# Substitutions in a nanobody against a GlxA family transcriptional regulator

The surface this nanobody covers is largely helical, with hydrophobic and aromatic patches lying beside charged and polar side chains. It belongs to a GlxA family transcriptional regulator with an amidase domain, from Actinomycetes, and the sequence shown may be just one domain of that protein.

Target sequence: MANSVARRLVMPPHRPGGQAQFVAAPVQVEGEHVLAELMAWALGRLERPLTVADLARRANMSPRHLGRQFRSVSGQAPLQWLLAQRVRRAQELLESTGESVESVARSTGMGTATTLRRQFKRVVGVTPDTYRRSFRGAL

Starting nanobody (VHH): QVQLAESGGGLVQPGGSLRLSCSASGGILNIDRMGWYRQAPGKQRELVASIRWDKKGRTNYADSVKGRFTISRDNVEKRVYLEMNNLKPEDTAVYYCNANAFAGFYWGQGTQVTVSS

Predicted structure:
């Protein structure tokens, strides 16, 4: 099982930083393939509103089935996973650019700076401004 | 299921040293970065140090620990270390390992570091 699963996994090419990656799970090979494609599709659209219904429709799954698949691969519900990706992109922008927090919020699909600050602090444990300050001397 | 496990915390006198270690288990893949955060009683969590999982391995440190702490990694074993030297009472906190990977953000349970005379 593990050997055949490993051969079928395809790394999404769209990860920021150009790094090739594998999504490996010992669970259903077919479900992993569909889910990897959905995740890549969503990563190209982080700035847009995305609902569970949008993700489920794209994957040709019920919302309940989608939730199981996301938890199996990532340990998180679909929107929790999406939030994590948005926060990660916000980290990259805060590290490498001078964009305002409001601009970062739009680029990452958070909508407003208020929403970005709240979600970023909840997930990362520090505010966006505090996070960026940590990188000031490293640039 | 992905899990991060910290070790190396403990009680140490001011000026002492500790080395924290963090390992990822449960199949964490496609790590973007790992790092150490800390939270002292009554304070907000803060970034201590981070290291990118790319070829360059860029590091970043909080100002309060620069020159005293060193973060390093083992890419093969998916481990991160924090060498802490010249420890001060202000470094007393729970230290958390963090990993940012393709599938999400992961946190360890934390390890206590106490610096007291």
């Amino acid at each position: 099982m593990a050997n055949s699963v490993a051969r079928r996994l395809v790394m999404p090419p769209h990860r920021p930083g150009g790094q090739a990656q594998f999504v490996a799970a010992p669970v259903q090979v077919e479900g992993e393939h569909v889910l990897a494609e959905l995740m890549a599709w969503a990563l190209g659209r982080l700035e847009r509103p995305l609902t569970v219904a949008d993700l489920a429709r794209r994957a040709n799954m019920s919302p309940r089935h989608l939730g199981r698949q996301f938890r199996s691969v990532s340990g998180q519900a679909p929107l929790q996973w999406l939030l994590a990706q948005r926060v990660r992109r916000a980290q990259e922008l805060l590290e490498s650019t001078g964009e305002s927090v409001e601009s970062v919020a739009r680029s990452t699909g958070m909508g407003t700076a208020t929403t970005l600050r709240r979600q970023f602090k909840r997930v990362v444990g520090v505010t966006p401004d505090t996070y960026r300050r940590s990188f000031r001397g490293a640039l | 299921q992905v899990q991060l496990a910290e070790s190396g915390g403990g009680l140490v006198q001011p000026g002492g040293s500790l080395r924290l270690s963090c390992s990822a288990s449960g199949g964490i893949l496609n790590i973007d970065r790992m790092g150490w955060y800390r939270q002292a009683p009554g304070k907000q969590r803060e970034l201590v140090a981070s290291i990118r999982w790319d070829k360059k391995g860029r590091t970043n440190y909080a100002d309060s620990v620069k020159g005293r702490f060193t973060i390093s990694r083992d890419n093969v074993e998916k481990r991160v270390y924090l060498e802490m030297n010249n420890l001060k009472p202000e470094d007393t906190a729970v230290y958390y390992c963090n990993a940012n990977a393709f599938a999400g953000f992961y946190w360890g349970q934390g390890t206590q570091v106490t610096v007291s005379s």

All structures here, and all verdicts on whether binding rises, falls or holds, are computed rather than measured. Residues are numbered sequentially along each chain, not by an antibody scheme.

In the starting model, the binder's CDR3 lies against target residues including M39, W81 and R88, while CDR1 and CDR2 reach target E95. The framework covers target V123 to V126, S134 and F135. Each mutant is made from, and compared with, the best design so far, called the incumbent.

## N to H at position 30

Binder N30, in CDR1, has no stable contact with the target. Here its replacement by H is examined, and predicted binding is essentially unaffected.

H30 only grazes target S4, and binder D32 is no longer close to the like charge of target E92. Neither difference seems to count for much, and N30 stays.

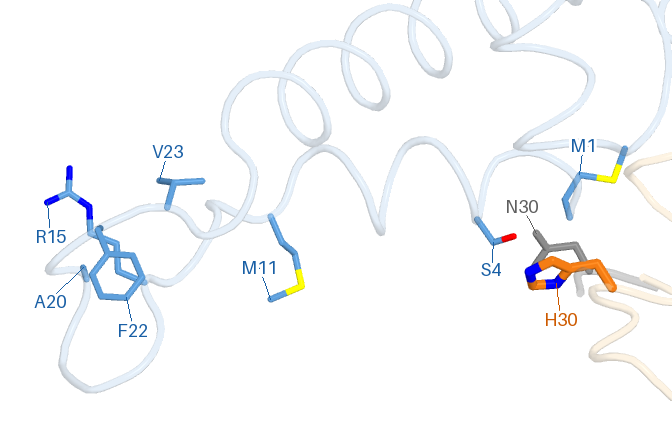
N to H at binder position 30, with the old side chain in gray, the new one in orange, and target residues including S4, M11 and V23 in blue. These views use one predicted model apiece and draw its polar contacts as dashes; the text goes by what most predictions agree on, which may be fewer bonds.

## F to H at position 105

Binder F105, in CDR3, rests against target A84, V87, R88, Q91 and V123. With H in its place, the binder likely ranks below the incumbent.

The mutant cannot be placed reliably on the target, so its contacts are unknown. A smaller, more polar ring probably suits this largely nonpolar patch less well. F105 is kept.

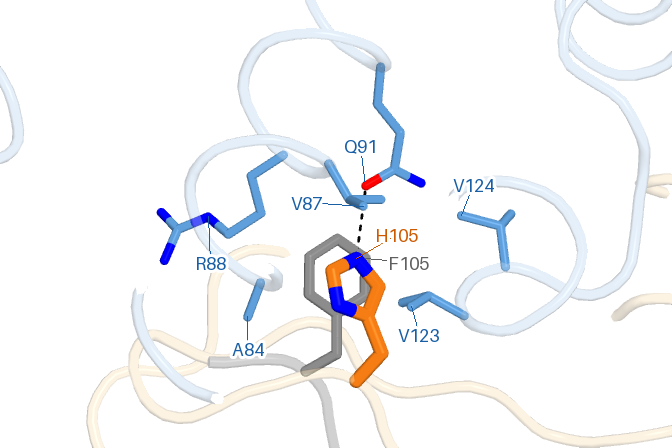
F to H at binder position 105, with target A84, V87, R88, Q91, V123 and V124.

## R to F at position 33

Binder R33, in CDR1, forms a salt bridge with target E95 and a hydrogen bond to target Y131. Predicted affinity after substitution by F stands below that of the incumbent.

No dependable pose emerges. A phenyl ring has neither a charge nor a hydrogen bond donor, so losing both polar interactions is the likely cost. The starting design remains the incumbent.

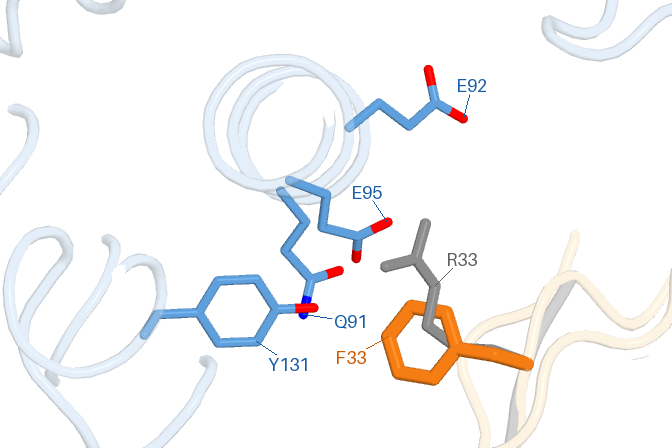
R to F at binder position 33, with the mutant laid onto the earlier design's pose beside target Q91, E92, E95 and Y131.

## A to Y at position 103

Binder A103, in CDR3, touches target S74. Replacing it with Y pushes predicted binding upward.

Y103 keeps the contact with S74 and also reaches target M39 and W81. The large ring plausibly covers nonpolar surface that a methyl group leaves exposed. This mutant becomes the incumbent, and Y103 is carried forward.

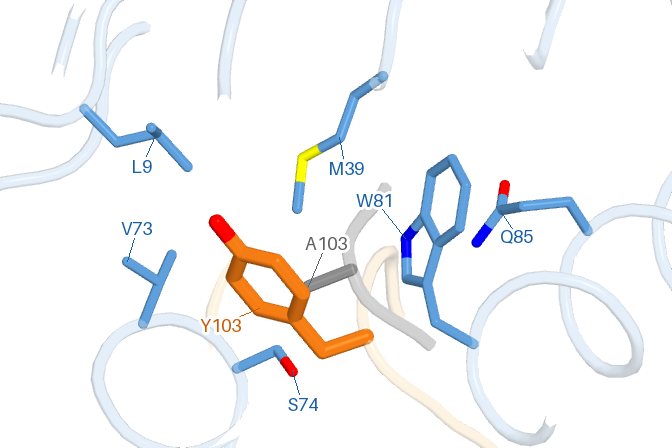
A to Y at binder position 103, with target residues including M39, V73, S74 and W81.

## N to D at position 30

In the new incumbent, binder N30 brushes target M11 and V23. When it is exchanged for D, similar in shape but negatively charged, the mutant's computed affinity decreases.

D30 finds no lasting partner, and the binder shifts. In its framework, Y37 and R45 lose contact with target V126, and N60 loses its hydrogen bond to the backbone of target S134. A carboxylate may be unwelcome near nonpolar side chains, with effects that spread across the interface. N30 is retained.

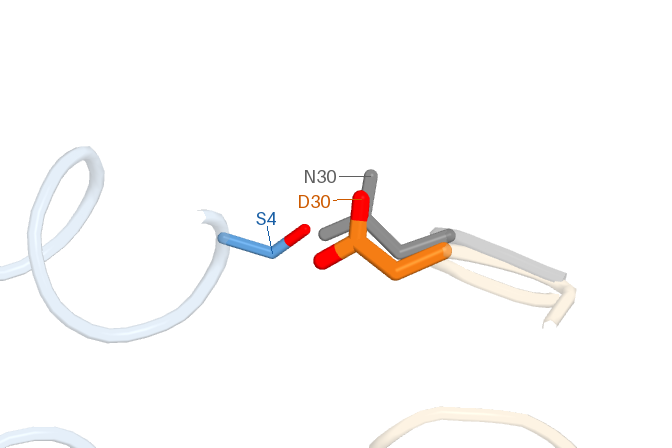
N to D at binder position 30, with the old binder laid onto the new pose and target S4 drawn.

## N to Y at position 100

Binder N100, in CDR3, makes a hydrogen bond to target Q91. Modelling Y at this position places the mutant far below the incumbent.

There is no trustworthy pose to inspect. One possibility is that a broad, rigid ring cannot fit where the small amide meets Q91. The substitution is dropped.

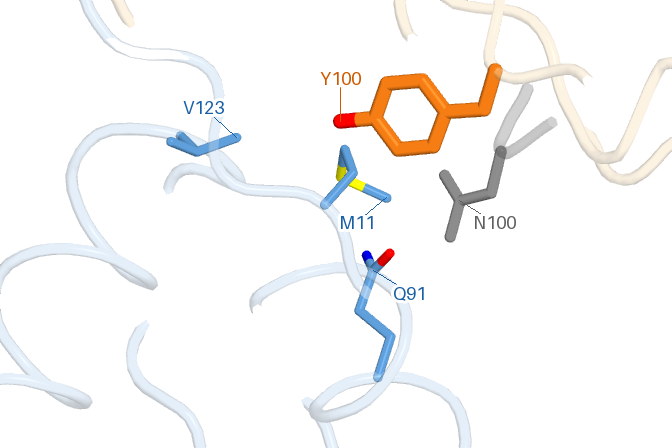
N to Y at binder position 100, with target M11, Q91 and V123.

## F to D at position 102

Binder F102, in CDR3, lies against target M39 and W81, and its backbone forms a hydrogen bond with target Q85. Here D is tried instead, and predicted binding is diminished.

The backbone hydrogen bond survives, but the side chain's packing disappears. The pose also moves, and binder R45 parts from target V126. This suggests that the ring supplies hydrophobic contact that the backbone bond cannot make up for. F102 stays.

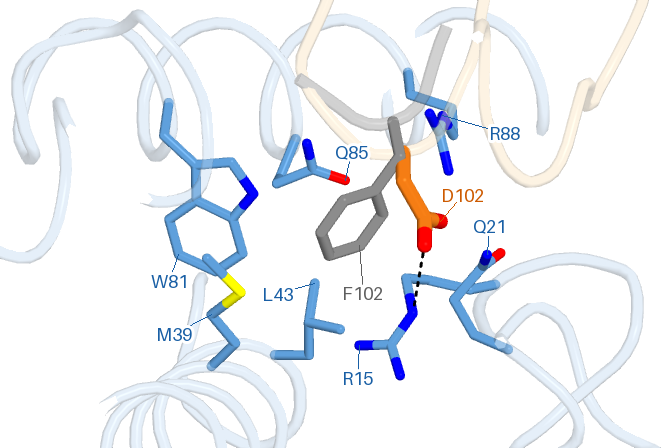
F to D at binder position 102, with target residues including M39, L43, W81 and Q85.

## F to Q at position 105

The ring of binder F105 still sits among target A84, V87, R88, Q91 and V123. With Q there, the binder likely ranks far below the incumbent.

The model gives no convincing arrangement for this complex. A flexible chain ending in a polar amide is presumably a poor replacement for a flat hydrophobic face. The incumbent is unchanged.

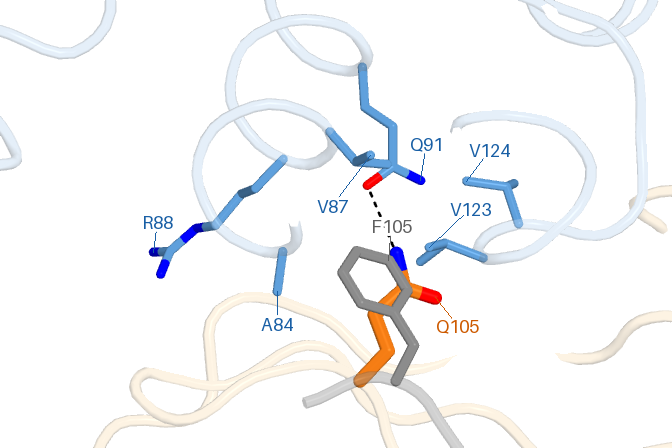
F to Q at binder position 105, with target A84, V87, R88, Q91, V123 and V124.

## A to G at position 101

Binder A101, in CDR3, makes only glancing contact with target R88. After substitution by G, predicted affinity stands about level with that of the incumbent.

The binder repositions, and the G101 backbone forms hydrogen bonds with target Q85 and R88. Binder D32 gains a salt bridge with R88, while binder R33 trades its hydrogen bond to target Y131 for one to Q91. Binder Y37 and R45 both leave target V126. The gains and losses may cancel, a reminder to read the whole interface when new bonds appear. A101 is kept.

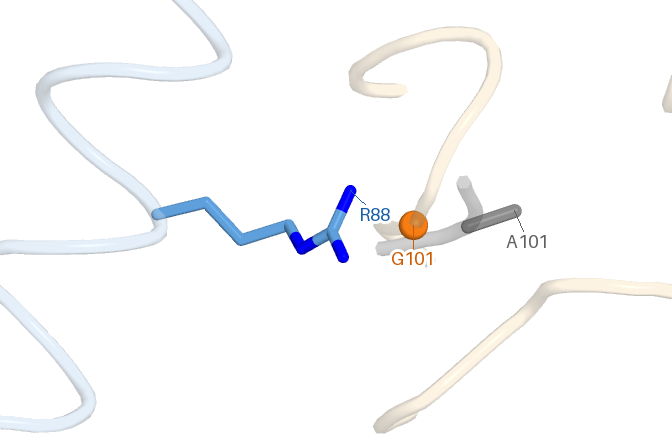
A to G at binder position 101, with the old binder laid onto the new pose and target R88 drawn.

## R to F at position 33, alongside Y103

In the incumbent carrying Y103, binder R33 still engages target E95 and Y131. Changing it to F in this background pushes predicted binding sharply downward.

Again the mutant's placement is uncertain. A loss in both backgrounds supports the inference that this site needs the charge and hydrogen bonding of R33, which is retained.

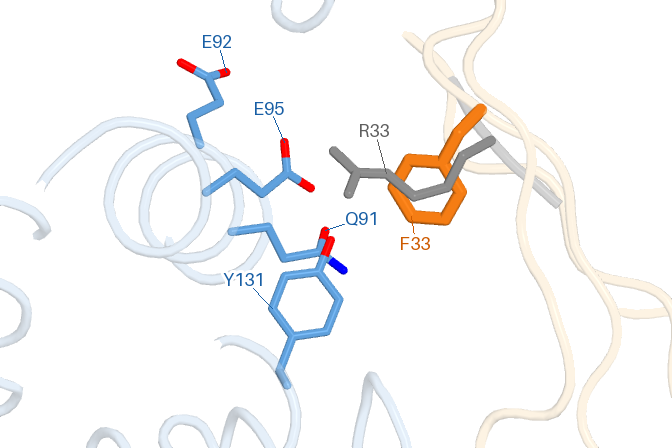
R to F at binder position 33, with target Q91, E92, E95 and Y131.

## N to F at position 30

Binder N30 lightly touches target M11 and V23. With F at this CDR1 position, the mutant's predicted affinity increases.

F30 settles against target L9, V10 and M11. The pose adjusts, and binder Y37 loses contact with target V124. Burial of this nonpolar stretch is the likely gain, which would also explain why polar H makes little difference and charged D does harm. The new incumbent carries F30 and Y103.

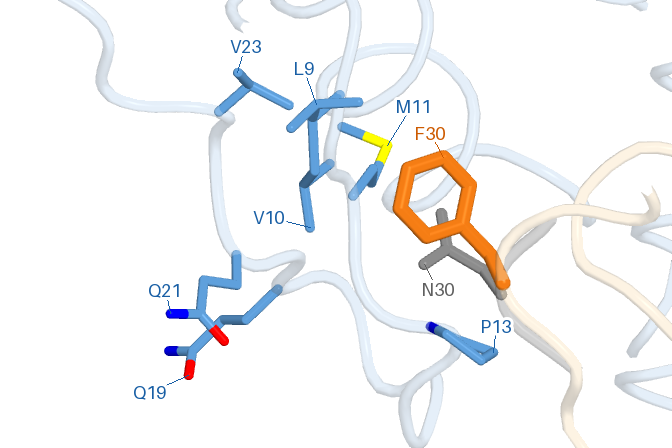
N to F at binder position 30, with target residues including L9, V10, M11 and V23.

## Y to D at position 103

Binder Y103 now contacts target M39, V73 and S74. Evaluating D at this position puts the mutant far below the incumbent in predicted binding.

No reliable pose is found. D removes the ring and brings a charge to a mostly nonpolar patch, which probably makes burial costly. That fits the earlier advantage of Y over A, and Y103 stays.

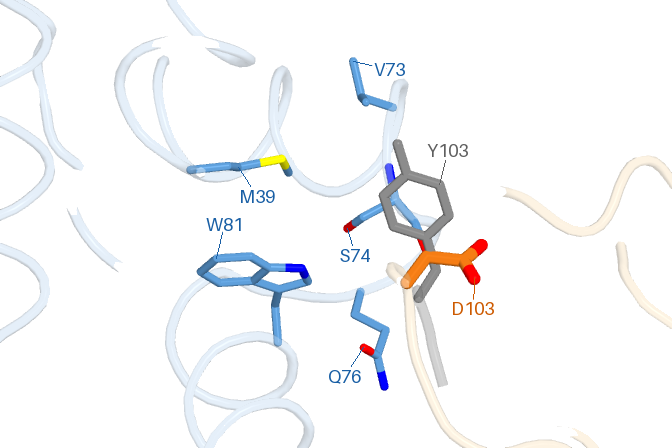
Y to D at binder position 103, with target M39, V73, S74, Q76 and W81.

## R to K at position 52

Binder R52, in CDR2, forms a salt bridge with target E95. Here K, also positively charged, is examined, and modelled binding is diminished.

K52 holds no consistent contact with the target. It is a little shorter than R and lacks the broad guanidinium group, so it may not reach E95 with suitable geometry. Keeping a charge does not guarantee keeping a salt bridge. R52 remains.

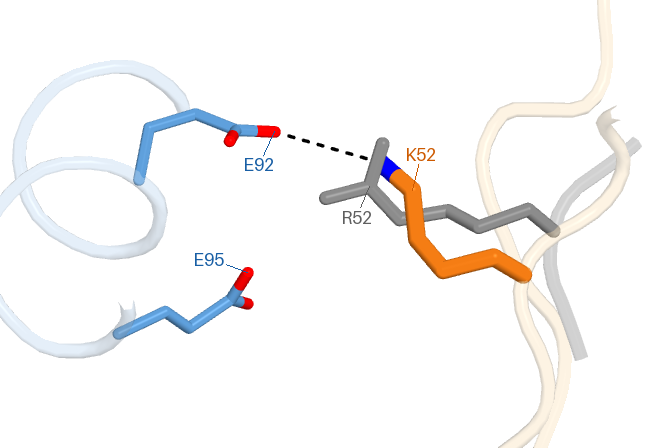
R to K at binder position 52, with target E92 and E95.

## N to R at position 100

Binder N100 still makes its hydrogen bond to target Q91. With R in its place, the binder likely ranks above the incumbent.

R100 preserves a hydrogen bond to Q91 and lies against target R88, despite their like charges. Binder D32 also gains a salt bridge with R88, which may offset the repulsion. Since Y fares badly here, added size alone is an unlikely explanation. The flexible R chain can probably add packing while keeping its polar tip near Q91. R100 joins F30 and Y103 in the incumbent.

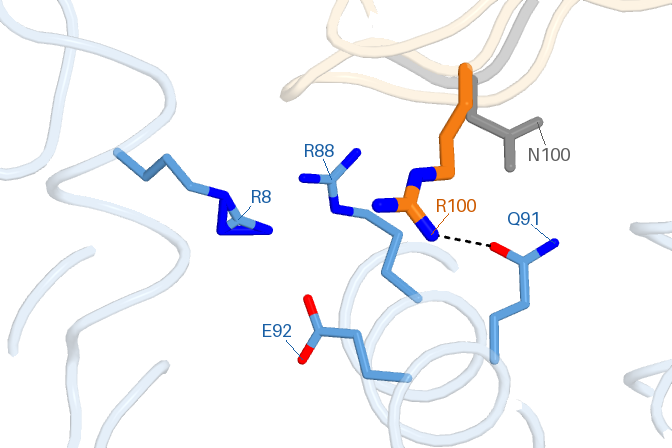
N to R at binder position 100, with target R8, R88, Q91 and E92.

## F to L at position 105

Binder F105 continues to span target A84, V87, R88, Q91 and V123. Predicted affinity after substitution by L stands far below that of the incumbent.

The binder shifts, and L105 reaches only V123. Hydrophobicity alone appears insufficient: taken with H and Q, this result points to a need for the size and flat shape of a nonpolar ring. F105 is kept.

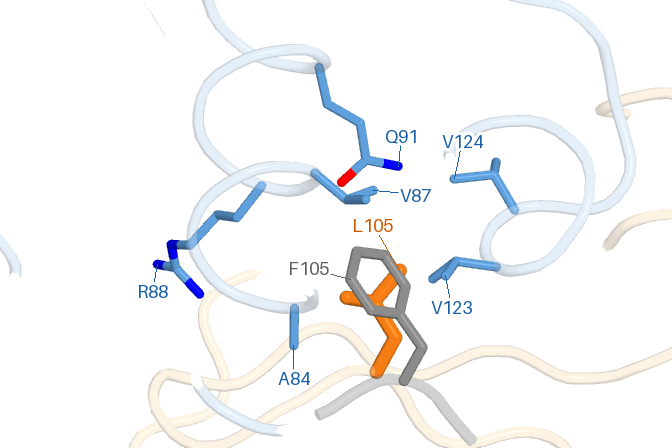
F to L at binder position 105, with target A84, V87, R88, Q91, V123 and V124.

## The resulting design

The best design overall combines N to F at position 30, N to R at position 100 and A to Y at position 103. Its predicted binding is far better than that of the starting nanobody, and its interface is modelled with confidence.

Final sequence: QVQLAESGGGLVQPGGSLRLSCSASGGILFIDRMGWYRQAPGKQRELVASIRWDKKGRTNYADSVKGRFTISRDNVEKRVYLEMNNLKPEDTAVYYCNARAFYGFYWGQGTQVTVSS

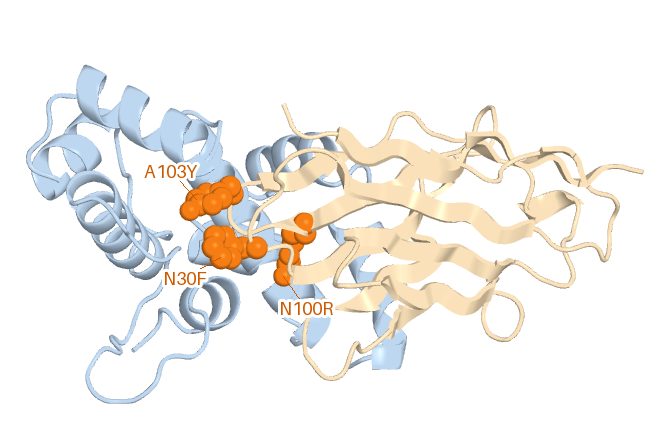
The whole final complex, with the target in pale blue, the binder in pale orange, and the substituted side chains F30, R100 and Y103 as orange spheres.

## What this target wants from a binder

The predictions favor aromatic side chains on the target's nonpolar patches. In CDR3, F102 covers target M39, L43 and W81, Y103 covers M39, V73 and S74, and F105 fills the site around V87 and V123. In CDR1, F30 extends the interface to the target's N-terminal stretch, touching V10 in the final model.

At the polar sites, the predictions favor R at binder positions 33 and 52, both paired with target E95. They also favor R at position 100, bonded to target Q91 and lying beside R88, which pairs with binder D32. Framework residues Y37, R45, L47, N60 and W107 complete the modelled interface, although no substitution tests their preferences.

The predictions argue against D at binder positions 30, 102 and 103, against F at 33 and Y at 100, and against H or Q at 105. Even the seemingly conservative K at 52 and L at 105 are disfavored, so side chains should match this surface in reach and shape as well as in charge and polarity.